Substitutions in an antibody Fv modelled against a cyanobacterial DUF433 protein

The target is a DUF433 domain-containing protein from Cyanobacteriota: MTTNASKTQWQYLEQRSSSWRKQLHFKGRRLRPFTVWSTMQVEEMTLSEAAYNWDLSLDEVAEAIAYCQANQDVLKQDAEAERRYLEERGIELL

The starting Fv, numbered sequentially along each chain, is: VH: QVQLQQPGAELVKPGASVKVSCKASGYTSTNYSFYWVKQRPGQGLEWIGRIDPYDGDTNYNQKFKGKATLTVDKSSSTAYMQLSSLTSEDSAVYYCAIGFFRGSQLHDYWGQGTSVTVSS VL: DIVMTQSQKFMSTSVGDRVSVTCKASQNVLGYVAWYQQKPGQSPKALIYSASIRYSGVPDRFTGSGSGTDFTLTISNVQSEDLAEYFCQQRYSGTYTFGAGTKLELK

Here is the predicted structure of the unmutated complex.
Amino acid sequence: MTTNASKTQWQYLEQRSSSWRKQLHFKGRRLRPFTVWSTMQVEEMTLSEAAYNWDLSLDEVAEAIAYCQANQDVLKQDAEAERRYLEERGIELL
Amino acid sequence: QVQLQQPGAELVKPGASVKVSCKASGYTSTNYSFYWVKQRPGQGLEWIGRIDPYDGDTNYNQKFKGKATLTVDKSSSTAYMQLSSLTSEDSAVYYCAIGFFRGSQLHDYWGQGTSVTVSS
Amino acid sequence: DIVMTQSQKFMSTSVGDRVSVTCKASQNVLGYVAWYQQKPGQSPKALIYSASIRYSGVPDRFTGSGSGTDFTLTISNVQSEDLAEYFCQQRYSGTYTFGAGTKLELK
């Protein structure tokens, strides 16, 4: 089990108080580091391309990658919780 | 072969709202963002905002907060911009655009624009 | 708001010439400038992002340069199809402001 990564360790990330997810979000945004990191892998994006695509600094993109690499257990837990929530309500996953 | 389809024109009354659609097609598996741009006749361009379909993340030009609301229907690849409390200042052509990265290059595609006319 | 100033509203050129369209930001925007082309009756077309990187399909006769506050779009070997209006845009913060445009005309 992975606890939340230290919020004081991450400069650009925060816990959204209204979110059921354990993973962090970019401060003041709905955007998750997971969205950036996972898309960069699928589309083979550079840091600069990601920065442009999501209105981020290079430092913010780099932190998103580092966060995701360090917190895989939290990301997997959130994905399983989402899957369970949708299945319990009969909502098909896309 | 990416295409963006917008309605050609919308005629609306002052004080009403209008919702402009932008349907994207001709691509298969790229994460992307929709952008909206306003252009009044004979004038320059104003960026309105963008929406990321994946998280619903938005970024608005401060001047358009309260005027424009961006939403997306991910299942139909359709973005919407709602303009509220319409005045003659809102009469303009509104473009939607889509941007994405593929092959280490940025691609952009623009709709042909929707002419919104607010008749007094 | 960051104001983007294109001091020349019109510029005259001839086919085969080299022309430079300038844009000045009211404050430091680093390299976060884009350039767009618009022909009459058409939607804008993006040319350059990050001050100097061409979008896919943009001919290499279009080059962008500059950083900080002073930016230039250079069109080498101007072609008749390059006669259009050109806009800069800052993408550094806030409103992502456009310049007022520069119309390139054939002399």

All structures and binding outcomes described here come from prediction, and none has been measured.

The Y54D+F101N mutant, with both substitutions in the heavy chain, is predicted to lose much of the starting design's binding strength. In the parent, Y54 of CDR-H2 rests against target T35, and F101 of CDR-H3 lies across target M45, E49 and N53. The mutant yields no reliable pose. Replacing two rings with short polar groups probably removes useful packing, though their separate effects are unknown.

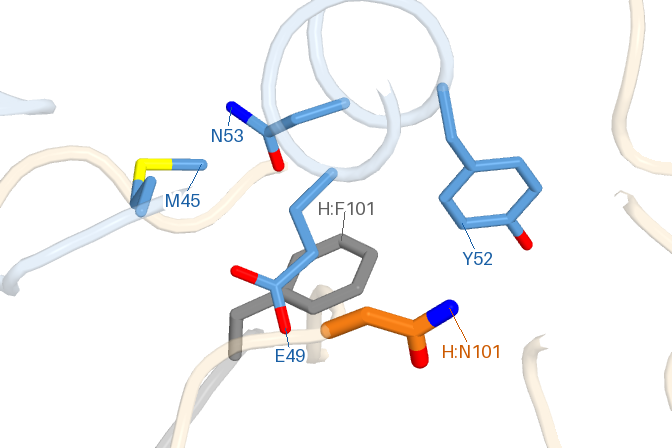
Heavy-chain F101N near target M45, E49, Y52 and N53, with the old side chain gray, the new one orange and the target residues blue. Here and below, any dashes link polar atoms that lie close in one sampled model; some don't hold up in repeat predictions, and the text doesn't count them.

For heavy-chain S33L+D55W, the predicted association is disfavored relative to the parent. L33 in CDR-H1 reaches target W54 and D55, where serine made no consistent contact. In CDR-H2, however, the original aspartate forms a salt bridge with target R32 and hydrogen bonds to its backbone and to T35, whereas tryptophan only leans on target R30 and L31. Heavy-chain N31, D52 and Y54 also lose contacts, and the added packing seems insufficient compensation.

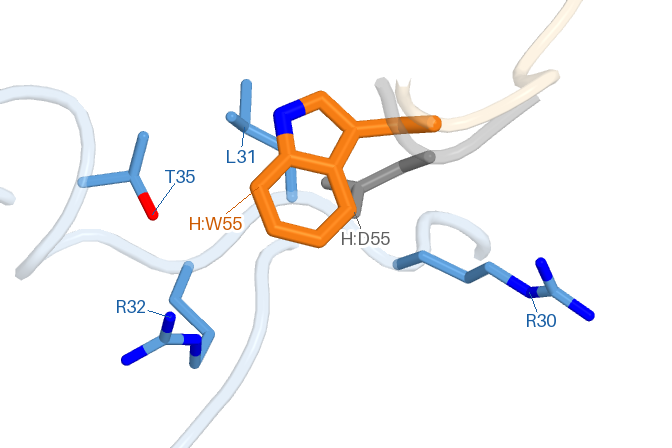
Heavy-chain D55W near target R30, L31, R32 and T35, with the old binder laid onto the new pose.

Combining heavy-chain D55S with light-chain R91K severely compromises predicted affinity, and the complex cannot be placed with confidence. Serine lacks the charge that pairs with target R32. Lysine retains the charge of CDR-L3 R91, which bridges to target D55 and lies against Y52, but lacks its flat guanidinium group. Either change could contribute.

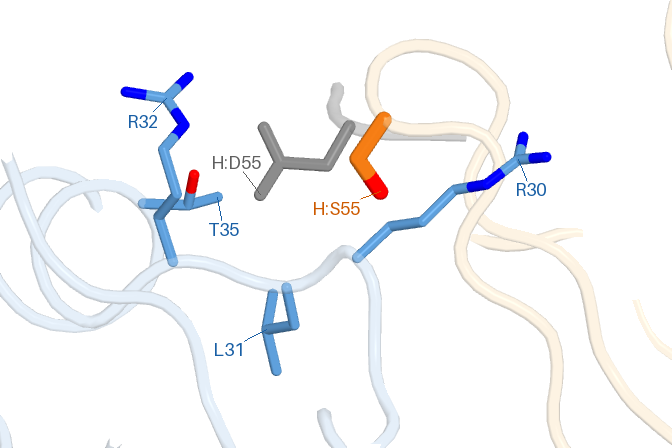
Heavy-chain D55S near target R30, L31, R32 and T35.

In the model, heavy-chain D55L alone leaves the Fv far worse at binding, again without a dependable pose. Leucine is close to aspartate in size and branching, but it can neither pair with target R32 nor accept hydrogen bonds from T35 and the R32 backbone. This site appears to need the carboxylate's chemistry.

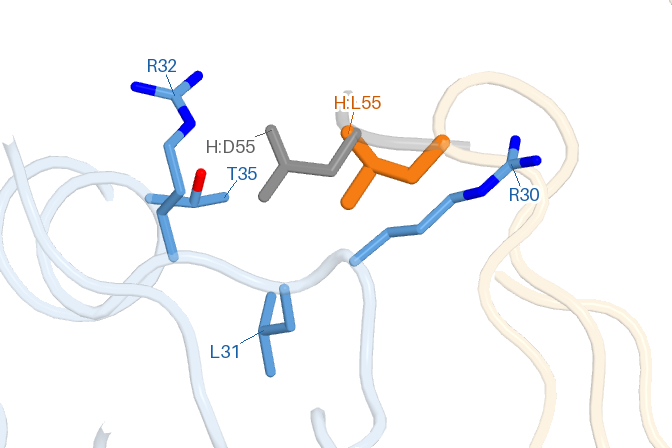
Heavy-chain D55L near target R30, L31, R32 and T35.

The interaction made by heavy-chain R50D with light-chain R91I is predicted to be far weaker than the parent's. Both arginines originally form salt bridges with target D55. An acid at CDR-H2 position 50 would remove the like-charge pairing with target R29, but the mutant has no trustworthy pose. Plausibly, target D55 is left facing a negative charge with neither of its positive partners.

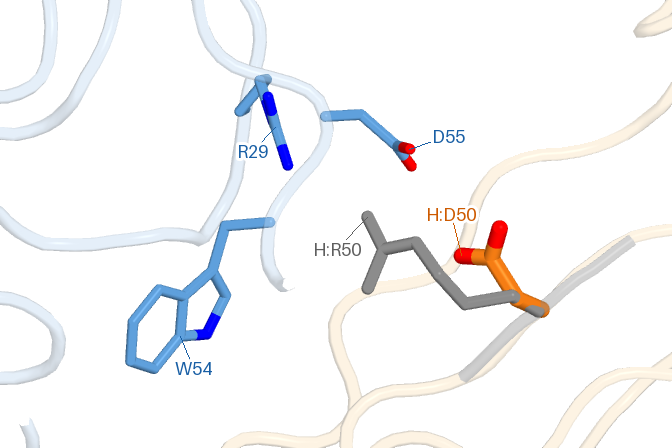
Heavy-chain R50D near target R29, W54 and D55, with the mutant laid onto the earlier design's pose.

With heavy-chain D57P and light-chain Y96R, the modelled association is strongly disfavored, and no convincing complex emerges. D57 in CDR-H2 normally pairs with target R29 and hydrogen-bonds to the R30 backbone, while Y96 in CDR-L3 hydrogen-bonds to target D55. Proline removes the charge and may distort the loop, and a further arginine may crowd those already around target D55.

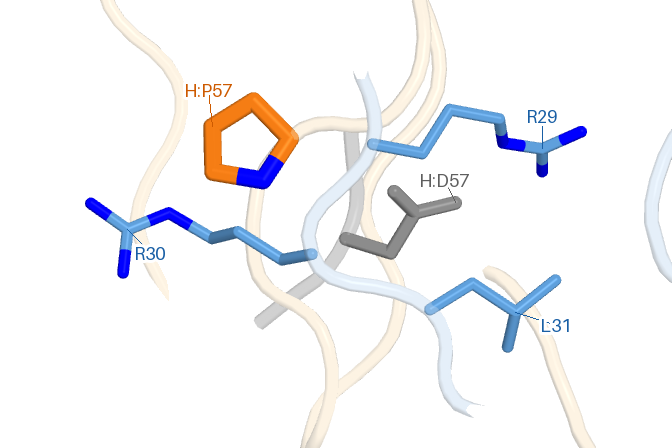
Heavy-chain D57P near target R29, R30 and L31, with the mutant laid onto the earlier design's pose.

Heavy-chain F101S lowers predicted affinity. Serine still touches target M45 and adds a hydrogen bond to E49, but gives up the ring's packing against E49 and N53. A broad nonpolar face seems more valuable here than one hydrogen bond.

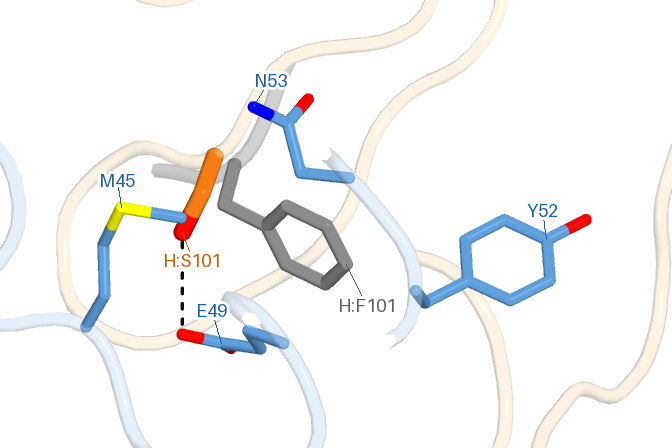
Heavy-chain F101S near target M45, E49, Y52 and N53.

Heavy-chain F101H also appears, in the model, to make a poorer binder. Of phenylalanine's three partners, histidine retains only target E49. CDR-H1 gains contacts, but heavy-chain L106 and light-chain Y49 leave target Y52, and the light-chain R91 salt bridge breaks. A smaller, more polar ring apparently cannot stand in for phenylalanine.

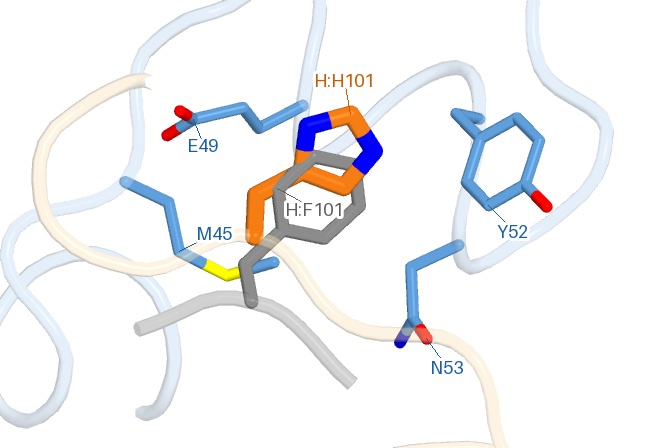
Heavy-chain F101H near target M45, E49, Y52 and N53.

The heavy-chain G56D+L106Y mutant gains predicted strength over the parent. Position 56 in CDR-H2, which only grazed target R30, now makes a backbone hydrogen bond with it and brings another acid toward the target's arginine-rich loop. In CDR-H3, Y106 extends leucine's contact with target Y52 to N53, which heavy-chain F101 ceases to pack against. Charge complementarity and wider packing may both help, and the pair is carried forward as the new parent.

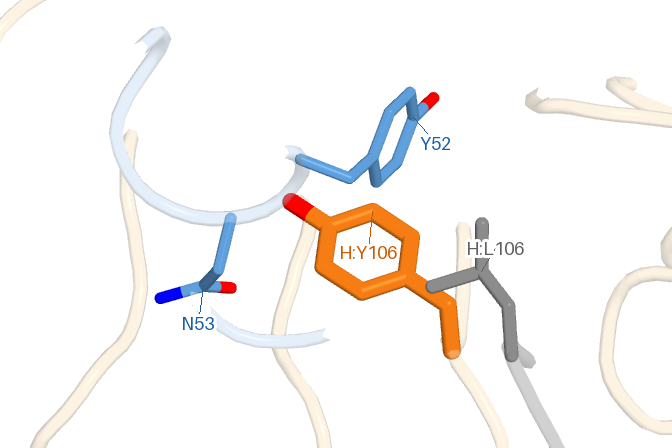
Heavy-chain L106Y near target Y52 and N53.

For heavy-chain R50Y, the computed association is heavily disfavored. Tyrosine relieves the like-charge contact with target R29 and hydrogen-bonds to both R29 and the W54 backbone. Yet target D55 loses its salt bridges to both this position and light-chain R91. As with the mutant containing R50D, the likely problem is an interfacial acid deprived of countercharge.

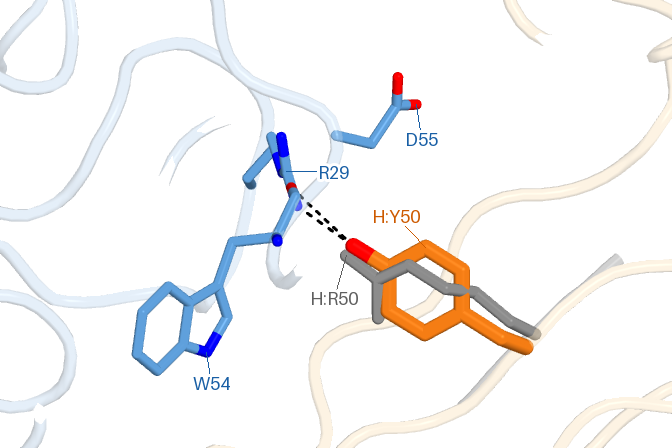
Heavy-chain R50Y near target R29, W54 and D55.

Predicted affinity falls sharply with heavy-chain D55V. Valine keeps only a contact with target T35, abandoning the hydrogen bonds and the R32 salt bridge, and heavy-chain Y54 slips off T35. A new salt bridge from heavy-chain D56 to target R30 does not make up the deficit, suggesting that the exact placement of the acid matters.

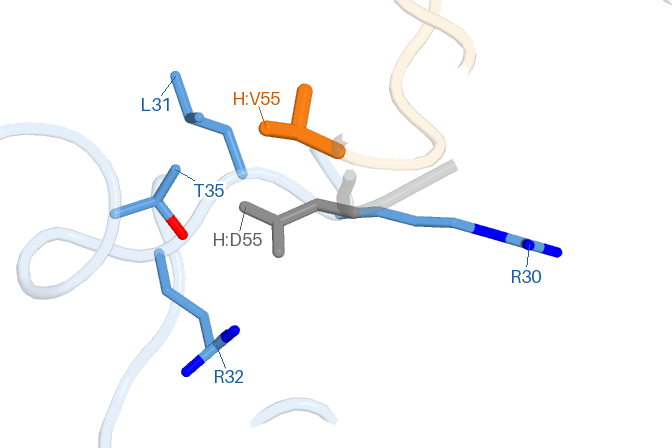
Heavy-chain D55V near target R30, L31, R32 and T35.

Heavy-chain F100Y with light-chain Y49M leaves modelled binding about the same, and the parent is retained. Either ring at CDR-H3 position 100 only brushes target N53. Methionine at framework position 49 takes over tyrosine's contact with target Y52, so a flexible nonpolar side chain seems adequate there.

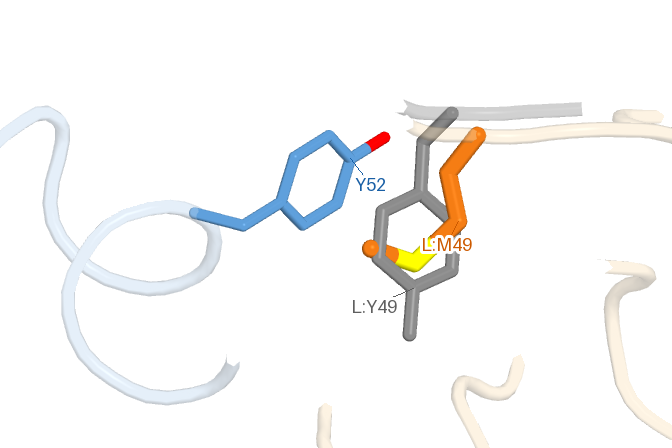
Light-chain Y49M near target Y52.

The interaction is predicted to strengthen with heavy-chain D52F. This CDR-H2 position trades a hydrogen bond to target W54 for packing against both N53 and W54, and heavy-chain R50 no longer lies close to target R29. Covering the tryptophan with a nonpolar ring is probably more favorable than partly burying a charge beside it. This mutant becomes the parent.

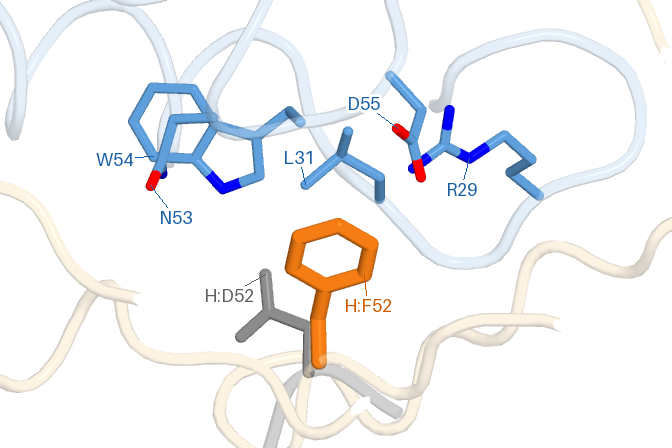
Heavy-chain D52F near target R29, L31, N53, W54 and D55.

With heavy-chain D57G, the predicted association is less favorable than the parent's. Glycine makes no lasting contact, forfeiting the salt bridge to target R29 and hydrogen bonds to the R30 and L31 backbone. Despite some new packing nearby, heavy-chain R50 loses its salt bridge and heavy-chain D55 its bond to the target R32 backbone. D57 may therefore help position its whole loop.

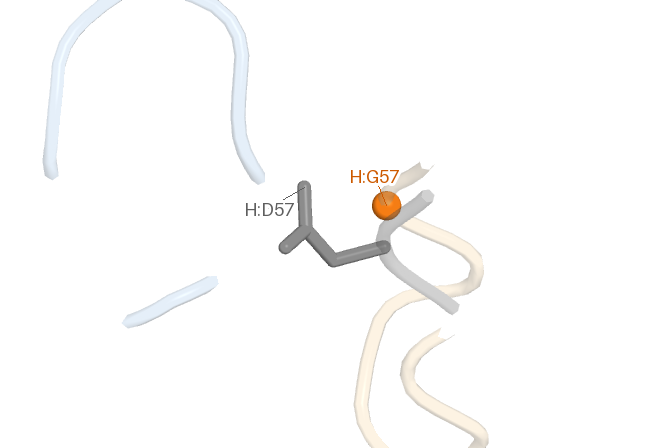
Heavy-chain D57G, with the old binder laid onto the new pose and no target residue near enough to draw.

Heavy-chain F52E reduces computed affinity. Glutamate merely skims target L31, T35 and W54, in place of the ring's packing on N53 and W54, and heavy-chain F101 loses a contact with target E43. Both acids examined at position 52 thus fare worse than phenylalanine, consistent with a preference for nonpolar bulk.

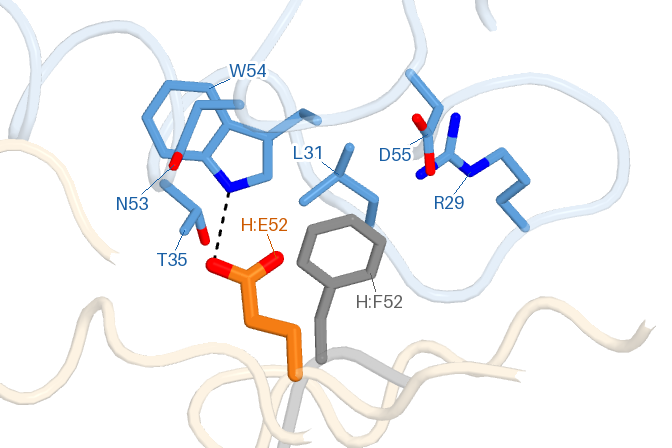
Heavy-chain F52E near target R29, L31, T35, N53, W54 and D55.

In the model, heavy-chain F100V with light-chain Y96T binds about as well as the parent, which is kept. Position 100 remains marginal to target N53. Threonine no longer engages target D55, while light-chain R91 gains a hydrogen bond to target Y52. The bond from Y96 therefore looks dispensable in this setting.

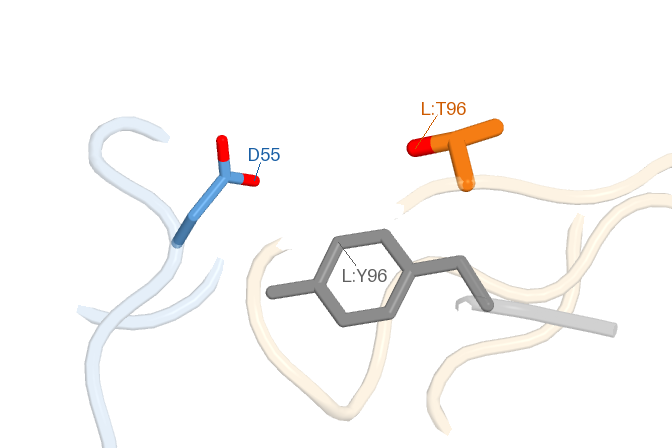
Light-chain Y96T near target D55.

Heavy-chain R102S with light-chain T95I gives a stronger predicted interaction and is carried forward. Position 102 in CDR-H3 scarcely reaches target E43 with either residue, and position 95 in CDR-L3 makes no steady contact. Light-chain Y32 gains a hydrogen bond to the target L56 backbone, but the light-chain R91 salt bridge, the bond from light-chain Y55 to target Y52 and the contact of heavy-chain F101 with target E43 all disappear. These contacts do not explain the gain.

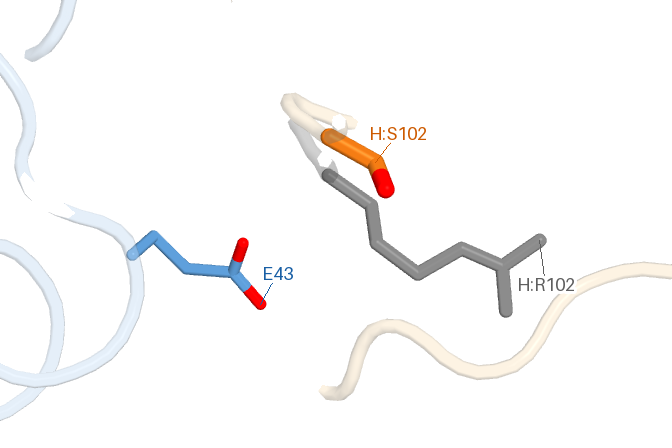
Heavy-chain R102S near target E43.

For heavy-chain Y106Q with light-chain G94L, the predicted association is on par with the parent's, so neither substitution is adopted. Glutamine still lies against target Y52 and replaces packing on N53 with a hydrogen bond. L94 in CDR-L3 reaches target R29, whereas glycine only grazed target D55. Position 106 seems to tolerate a polar residue long enough to reach both partners, at least in this combination.

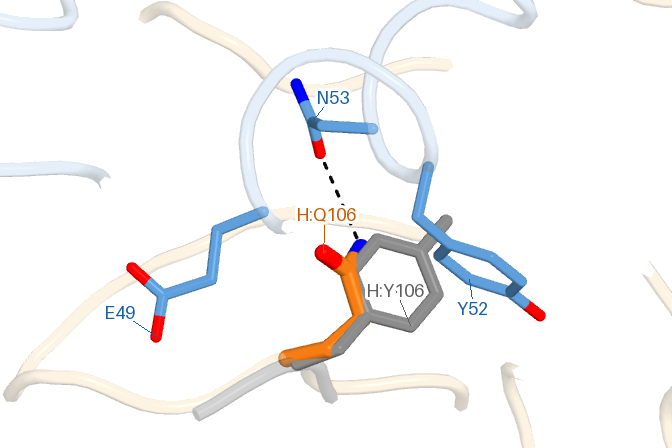
Heavy-chain Y106Q near target E49, Y52 and N53.

The best design carries heavy-chain D52F+G56D+R102S+L106Y and light-chain T95I. It is predicted to bind far better than the starting Fv, with a confidently modelled interface, and its sequence is: VH: QVQLQQPGAELVKPGASVKVSCKASGYTSTNYSFYWVKQRPGQGLEWIGRIFPYDDDTNYNQKFKGKATLTVDKSSSTAYMQLSSLTSEDSAVYYCAIGFFSGSQYHDYWGQGTSVTVSS VL: DIVMTQSQKFMSTSVGDRVSVTCKASQNVLGYVAWYQQKPGQSPKALIYSASIRYSGVPDRFTGSGSGTDFTLTISNVQSEDLAEYFCQQRYSGIYTFGAGTKLELK

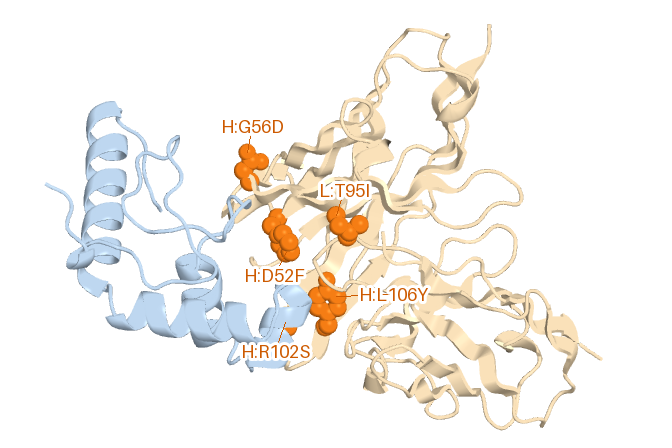
The final complex, with the target pale blue, the binder pale orange and side chains that differ from the start shown as orange spheres.

Against this target, the predictions favor an acidic CDR-H2 facing the loop from R29 to R32. Heavy-chain D55 is central, pairing with target R32 and hydrogen-bonding to its backbone and T35. Heavy-chain D57 pairs with target R29, and in the final model heavy-chain D56 pairs with R30, although its benefit is never isolated. Target D55 calls for a positive partner, supplied by heavy-chain R50 despite the nearby target R29. The second salt bridge, from light-chain R91, appears expendable.

Along the target's helical surface, the predictions favor phenylalanine at heavy-chain 52, covering N53 and W54, and at heavy-chain 101, covering M45 and E49. Target Y52 accepts more varied partners, including tyrosine or glutamine at heavy-chain 106 and tyrosine or methionine at light-chain 49, while heavy-chain 100 and light-chain 96 also seem permissive in the pairs examined. The changes to avoid are hydrophobic replacements for heavy-chain D55, loss of charge at heavy-chain 50 or 57, an acid at heavy-chain 52, and smaller, more polar residues at heavy-chain 101.